Student: The target is a transaldolase from Actinomycetes, possibly just one domain of it: MGTLVRLPTRPPGPLPGAAADVTLWLDCRRTLPEAVARSRAEAAQTVRDVLPPAAEGAPAGHLTANGTVVAGPVHGPAEFRRLLRGLLSEASAAPAPAPGPQGRPVAVAVEYSIPAVDALVNAGLDRIGGCEAKAMRFRAGVAGAHLLYDMLRRELRSPGWAHASARGIPAPYLLWSTAPCAGPDRGAEYAEQCLFPGTAVALTPAALRTFVERRAVTGPTALDLVEARRVVGILDWFGIRLDTLVGAQAPTTG

The starting design is a 90-residue minibinder: SSVKELEEIVAILAELLAAAKAAKAAGDKKAIKRTKKRFKKLILRKINKLFPLSGDEIDKLLSSPDDLVSFIRFLYKFMTKEYKKAKKKQ

This is the structural model for those sequences.
Amino acid sequence: MGTLVRLPTRPPGPLPGAAADVTLWLDCRRTLPEAVARSRAEAAQTVRDVLPPAAEGAPAGHLTANGTVVAGPVHGPAEFRRLLRGLLSEASAAPAPAPGPQGRPVAVAVEYSIPAVDALVNAGLDRIGGCEAKAMRFRAGVAGAHLLYDMLRRELRSPGWAHASARGIPAPYLLWSTAPCAGPDRGAEYAEQCLFPGTAVALTPAALRTFVERRAVTGPTALDLVEARRVVGILDWFGIRLDTLVGAQAPTTG
Amino acid sequence: SSVKELEEIVAILAELLAAAKAAKAAGDKKAIKRTKKRFKKLILRKINKLFPLSGDEIDKLLSSPDDLVSFIRFLYKFMTKEYKKAKKKQ
């Protein structure tokens, strides 16, 4: 390794297609309330935002500590496409306020849960069984991330989003969540594979420590649609449709 | 080229499938071991992006002659489909 690689901690840039660094967020949604302040303090120089634990009476998972709106989570291209269409519709209906000196317009972060996708697909592969299905475990989540990143890039170049941008509406960006999963090593591995420019990666405190310790030699993720589409093709062979994957519905309690 | 590389992979898989089937039918443990070693080398050297598995993980997945034949057949069919798609785009 003869070249120093630096991973930036700042939020993604607001412009579509601009070369922007990857930002890191602290995921405290499953952190014990008494540990949140310590975890934030330990990560303060590294992360640019925090996903806090749910407050009593607060809507689930929709605002960060810095006031960023988080949409989703989405689990595949069909859900993501539908969500992006909805965001554009809302942006098209709104007045076009000029950004004032009071602050920046708030971009929507769209969450894609890498481990949730793998959990759903792995369960399907486990029901099928056999060595070829086992070999495909833990491939779907990262493959889906490549597909969504490409989809967002193309969508932001569409006439609708070009018009919204001209009106001062900030482009949405992808947020890769890396939890819950089997532990901090898995979370760090997910993060290392999804360092797409202009996106954010959320890590638990433990996964962030592991990621930072390992990251010094890791560069940005190169988009690889050929391999992502091959993963889709193999999953389709098993009857698993990544394109239309939707999240498992949480159990309702009365 | 991408097409040439796929053609080479498909040819190797066809040979390995024939060898694995023959070795299984004969109960030839040495031939199974040789075929597994060749297949493992193919995965590690030429298709490791699709299957980023360690040598040890491949050994665990291919623990029986049935598993070996099944996995080679699966990859042969899949890579043949990929080759045909790439050739049509030429």

How does it sit on the target?

Tutor: Every structure and outcome here is a model's prediction, not an experimental result. The binder covers two helical stretches of the target, C131 to R139 and V226 to W237. Binder F51, L61 and F71 rest on the first, L50 and F78 on the second, and F74 spans both. Binder S70 hydrogen-bonds to target E132, and binder E82 forms a salt bridge with target R230. This design is our initial template, the best so far, on which each mutant is built.

Student: Take I to T at position 12, in binder helix 1, where the isoleucine has no lasting target contact. Would this mutant be expected to bind less well than the template?

Tutor: Yes, much weaker binding is predicted, and no reliable pose emerges. Contacts don't explain it, though a small polar residue may undermine the binder's own fold.

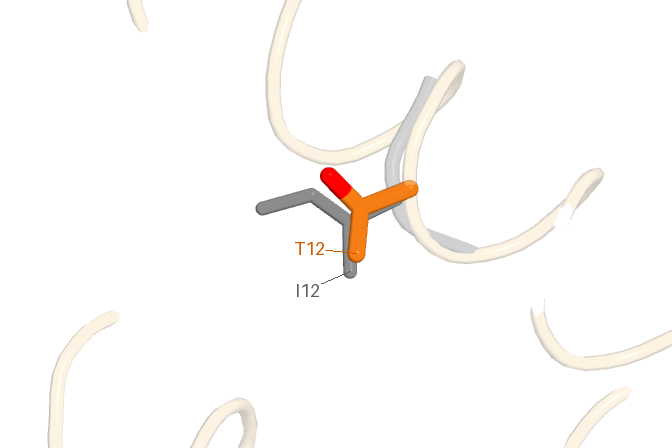
I to T at position 12, laid onto the template's pose, with the old side chain gray, the new one orange and no target residue (otherwise blue) near enough to draw. The close-ups each come from a single predicted structure, whose polar contacts are dashed; the text goes by what most predictions agree on, which may be fewer bonds.

Student: Binder F51, in helix 2, lies against target A135 and M136. Does F to A at position 51 weaken predicted binding?

Tutor: Yes, severely, according to the prediction. The mutant cannot be placed with confidence, probably because alanine is too small to cover that hydrophobic patch.

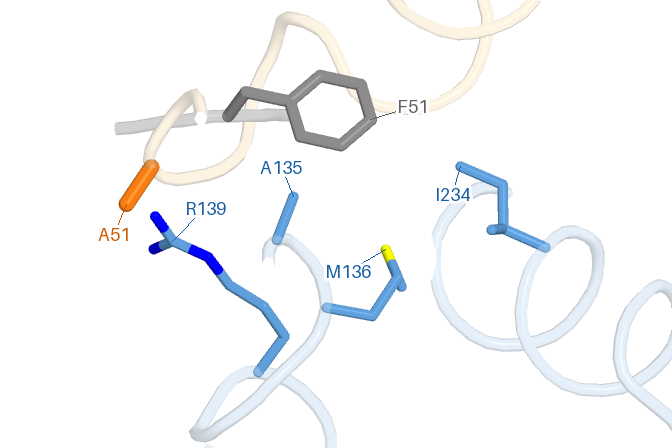
F to A at position 51, with target A135, M136, R139 and I234.

Student: Binder F78, in helix 4, leans on target R230 and I234. Predict how F to N at position 78 affects complex formation.

Tutor: It is predicted to be disfavoured. The pose shifts: N78 meets target W237, binder E82 hydrogen-bonds to that tryptophan, and binder L53 reaches target A135. Binder K49 and L50 lose their backbone hydrogen bonds to target R139, and K49 leaves target E227. The ring apparently helps hold the binder in place.

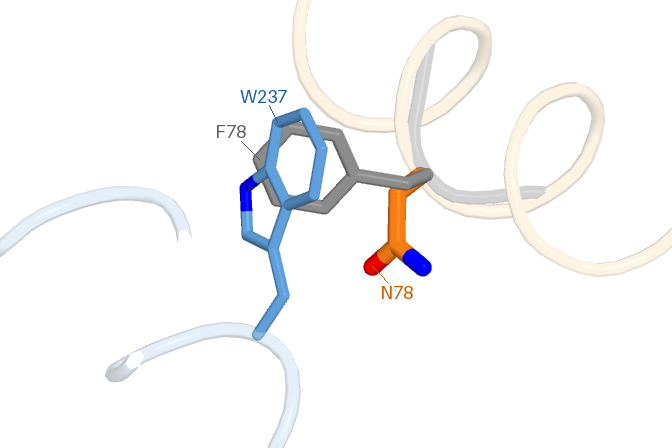
F to N at position 78, with target W237 and the old binder laid onto the new pose.

Student: Consider K to R at position 37 in helix 2, S to T at position 64 in a loop, and M to F at position 79 in helix 4. None of the old residues steadily touches the target. Would poorer binding be expected?

Tutor: No, better binding is expected, and this mutant becomes the template. F79 grazes target R230, while R37 and T64 make no steady contact. That explains little, and no single swap can take the credit.

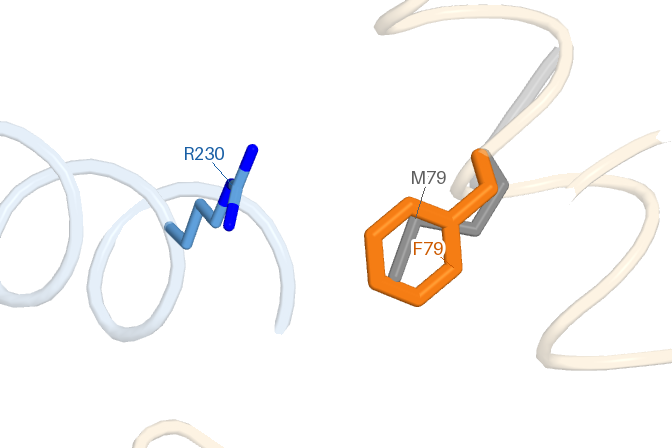
M to F at position 79, with target R230.

Student: In this template, K49 of helix 2 forms a salt bridge with target D224, rests on E227 and has a backbone hydrogen bond to R139. Does K to H at position 49 weaken modelled binding?

Tutor: Yes, predicted binding falls sharply, with no dependable pose. Histidine is shorter and mostly neutral, so it probably cannot sustain the salt bridge.

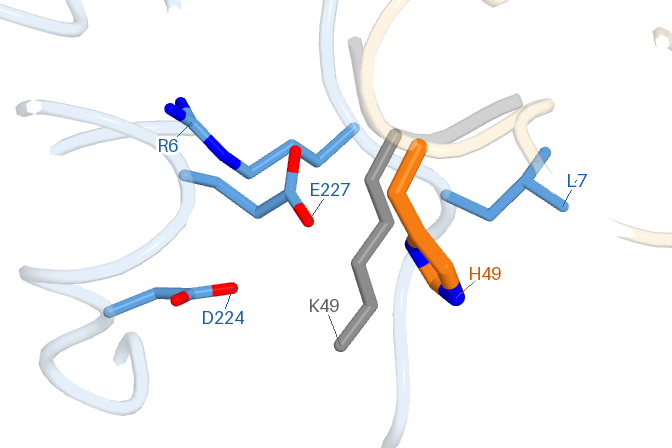
K to H at position 49, with target R6, L7, D224 and E227.

Student: Binder loop residue L53 brushes target A135, and binder E82 in helix 4 pairs with target R230. Predict the outcome of L to I at position 53 with E to K at position 82.

Tutor: Complex formation is predicted to be strongly disfavoured, and the placement becomes uncertain. Lysine facing arginine suggests charge repulsion, but the two swaps aren't separated.

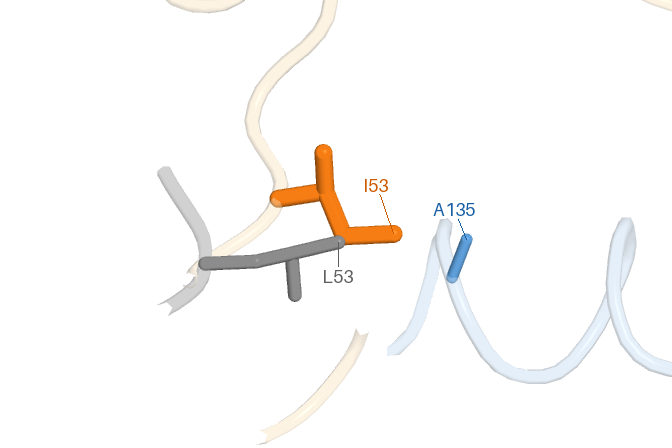
L to I at position 53, laid onto the template's pose, with target A135.

Student: Binder K21, in helix 1, has no regular partner on the target. Would weaker binding be expected from K to E at position 21?

Tutor: No, better binding is predicted, so the swap joins the template. E21 has no target partner either, leaving the gain unexplained by contacts. An acid may suit the lysine-rich stretch of binder nearby.

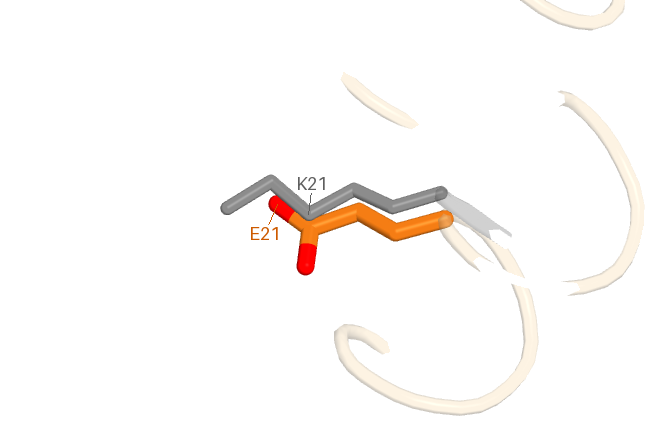
K to E at position 21, with no target residue close enough to draw.

Student: Binder E15, on the same helix, also lacks steady target contact. Does E to A at position 15 weaken computed binding?

Tutor: No, predicted binding looks about the same, and the template keeps E15. Alanine doesn't engage the target either. Binder F78 loses a contact it has in the template with target W237, apparently at little cost.

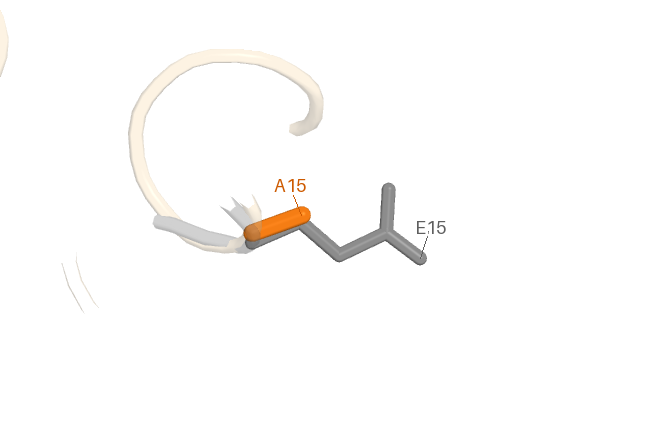
E to A at position 15, with no target residue within drawing range.

Student: Binder L61, in helix 3, nestles against target C131, K134 and A135, and binder F78 against R230, I234 and W237. Predict the outcome of L to V at position 61 with F to K at position 78.

Tutor: Complex formation is predicted to be heavily disfavoured, without a trustworthy pose. Valine has less reach, and lysine brings positive charge to a largely hydrophobic patch beside an arginine. Either could be responsible.

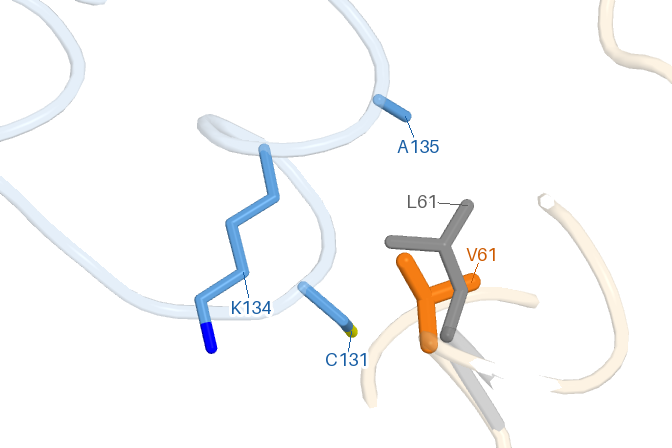
L to V at position 61, laid onto the template's pose, with target C131, K134 and A135.

Student: Binder K49 engages target D224 and E227, while F71 in helix 4 covers target C131, E132 and A135. Would weaker binding be expected from K to D at position 49 with F to N at position 71?

Tutor: Yes, far weaker binding is expected, and no clear docking emerges. Aspartate would face two acids and asparagine gives up the aromatic surface, so both plausibly hurt, in unknown shares.

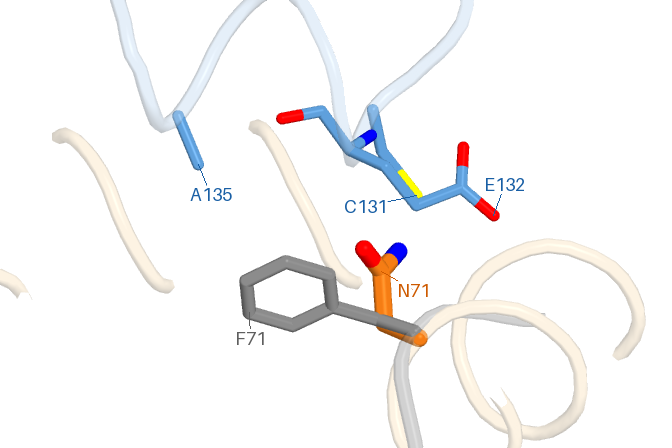
F to N at position 71, laid onto the template's pose, with target C131, E132 and A135.

Student: Binder P52, in the loop after helix 2, sits against target R139. Does P to G at position 52 weaken modelled binding?

Tutor: No, it is predicted to strengthen it, and the swap is carried forward. G52 only skims R139, but binder F51 gains a backbone hydrogen bond to that arginine, and binder L53 settles on target A135. Glycine's flexibility probably lets the loop fit more closely.

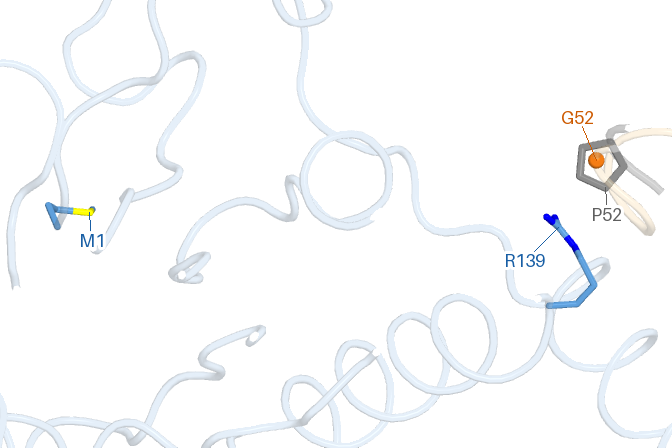
P to G at position 52, with target M1 and R139.

Student: Binder S1, at the chain's tip, lightly touches target V226 and R230, and F39 in helix 2 has no steady target contact. Predict the outcome of S to D at position 1 with F to L at position 39.

Tutor: Complex formation is predicted to be favoured, and both swaps enter the template. D1 forms a salt bridge with target R230, while L39 stays out of the interface. Binder L53 and F74 lose their packing against target A135 and F238, respectively. The new charge pair is a plausible cause, but L39 may contribute.

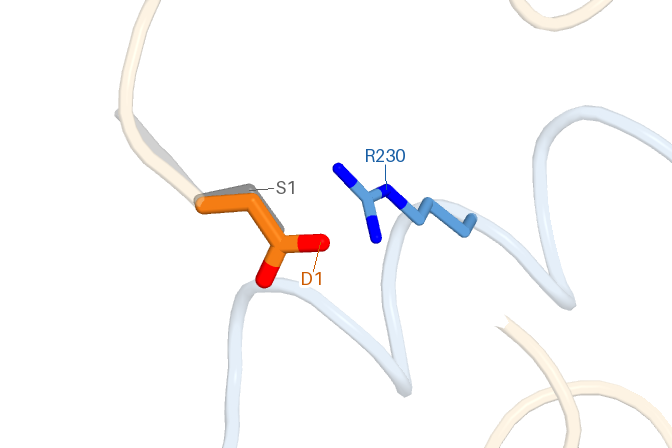
S to D at position 1, with target R230.

Student: Binder F78 still contacts target R230, I234 and W237. Would F to D at position 78 be expected to make the design bind less well?

Tutor: Yes, much weaker binding is predicted, with no convincing pose. Although aspartate could in principle pair with arginine, this spot seems to need a large nonpolar surface.

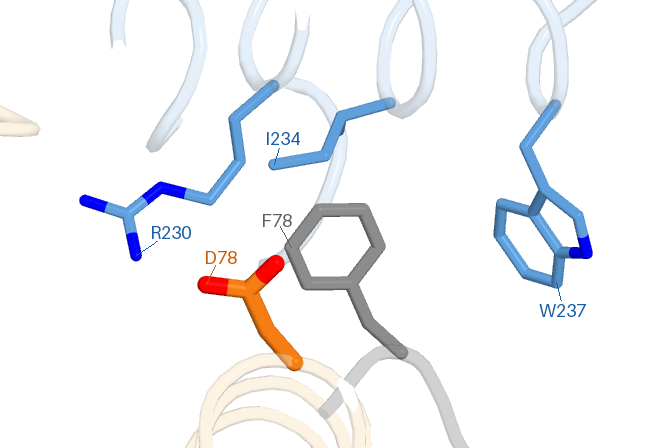
F to D at position 78, with target R230, I234 and W237.

Student: Binder K49 has its salt bridge to target D224, its contact with E227 and its backbone bond to R139. Does K to F at position 49 weaken predicted binding?

Tutor: Yes, modelled binding is far weaker. F49 keeps the E227 and R139 contacts but lacks the salt bridge. Binder D1 loses its pairing with target R230, and binder F51 its bond to R139, although binder L62 and F74 pick up target C131 and F238, respectively. As with histidine and aspartate, the missing positive charge is the likely problem.

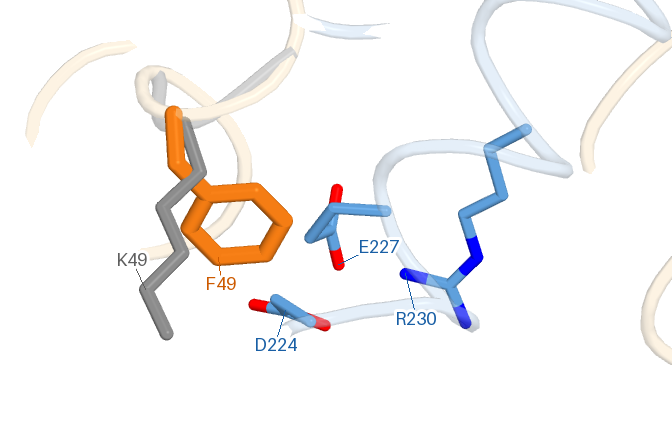
K to F at position 49, with target D224, E227 and R230.

Student: Binder F51 lies on target A135 and M136 with a backbone bond to R139, and K81 in helix 4 just reaches target W237. Predict the outcome of F to L at position 51 with K to I at position 81.

Tutor: Complex formation is predicted to be strongly disfavoured, and the binder has no assured placement. Leucine, like alanine, may be a poor substitute for the ring, though I81 could share the blame.

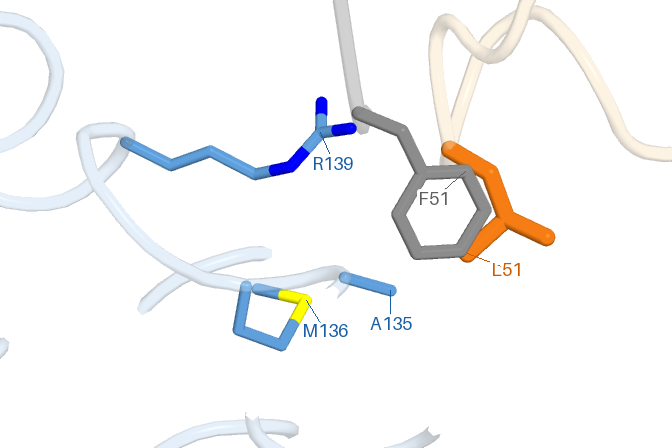
F to L at position 51, with target A135, M136 and R139.

Student: Which design comes out best overall?

Tutor: The current template, predicted to bind far better than the start: DSVKELEEIVAILAELLAAAEAAKAAGDKKAIKRTKRRLKKLILRKINKLFGLSGDEIDKLLSTPDDLVSFIRFLYKFFTKEYKKAKKKQ

It carries the new residues D1, E21, R37, L39, G52, T64 and F79, and its modelled interface is confident.

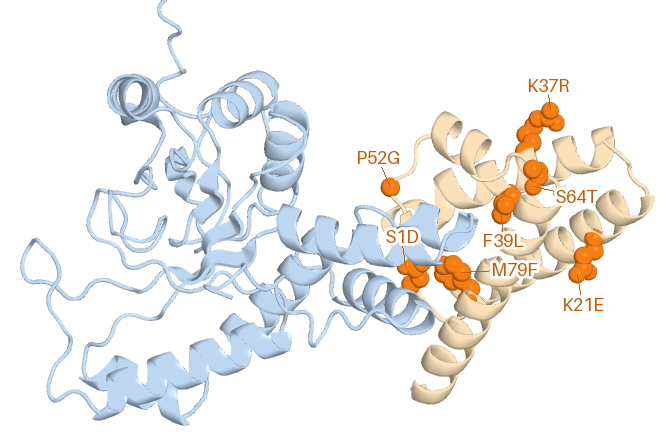
The final complex, with the target pale blue, the binder pale orange and side chains that differ from the start as orange spheres.

Student: So what does this target want from a binder?

Tutor: The predictions favour a broad hydrophobic face, with binder F51 on target A135 and M136, and binder F78 on target R230, I234 and W237. Binder L50, L61, F71 and F74 complete that face, though none is swapped alone. Around it, they favour complementary charges: lysine at binder position 49 for target D224, and probably acids at positions 1 and 82 for target R230. They also favour glycine at 52, where the neighbouring binder backbone hydrogen-bonds to target R139.

They argue against shrinking binder F51, making F78 polar or charged, removing the charge of K49 and, less certainly, reversing that of E82. Residues away from the interface also need care, since the predictions strongly favour isoleucine over threonine at binder position 12.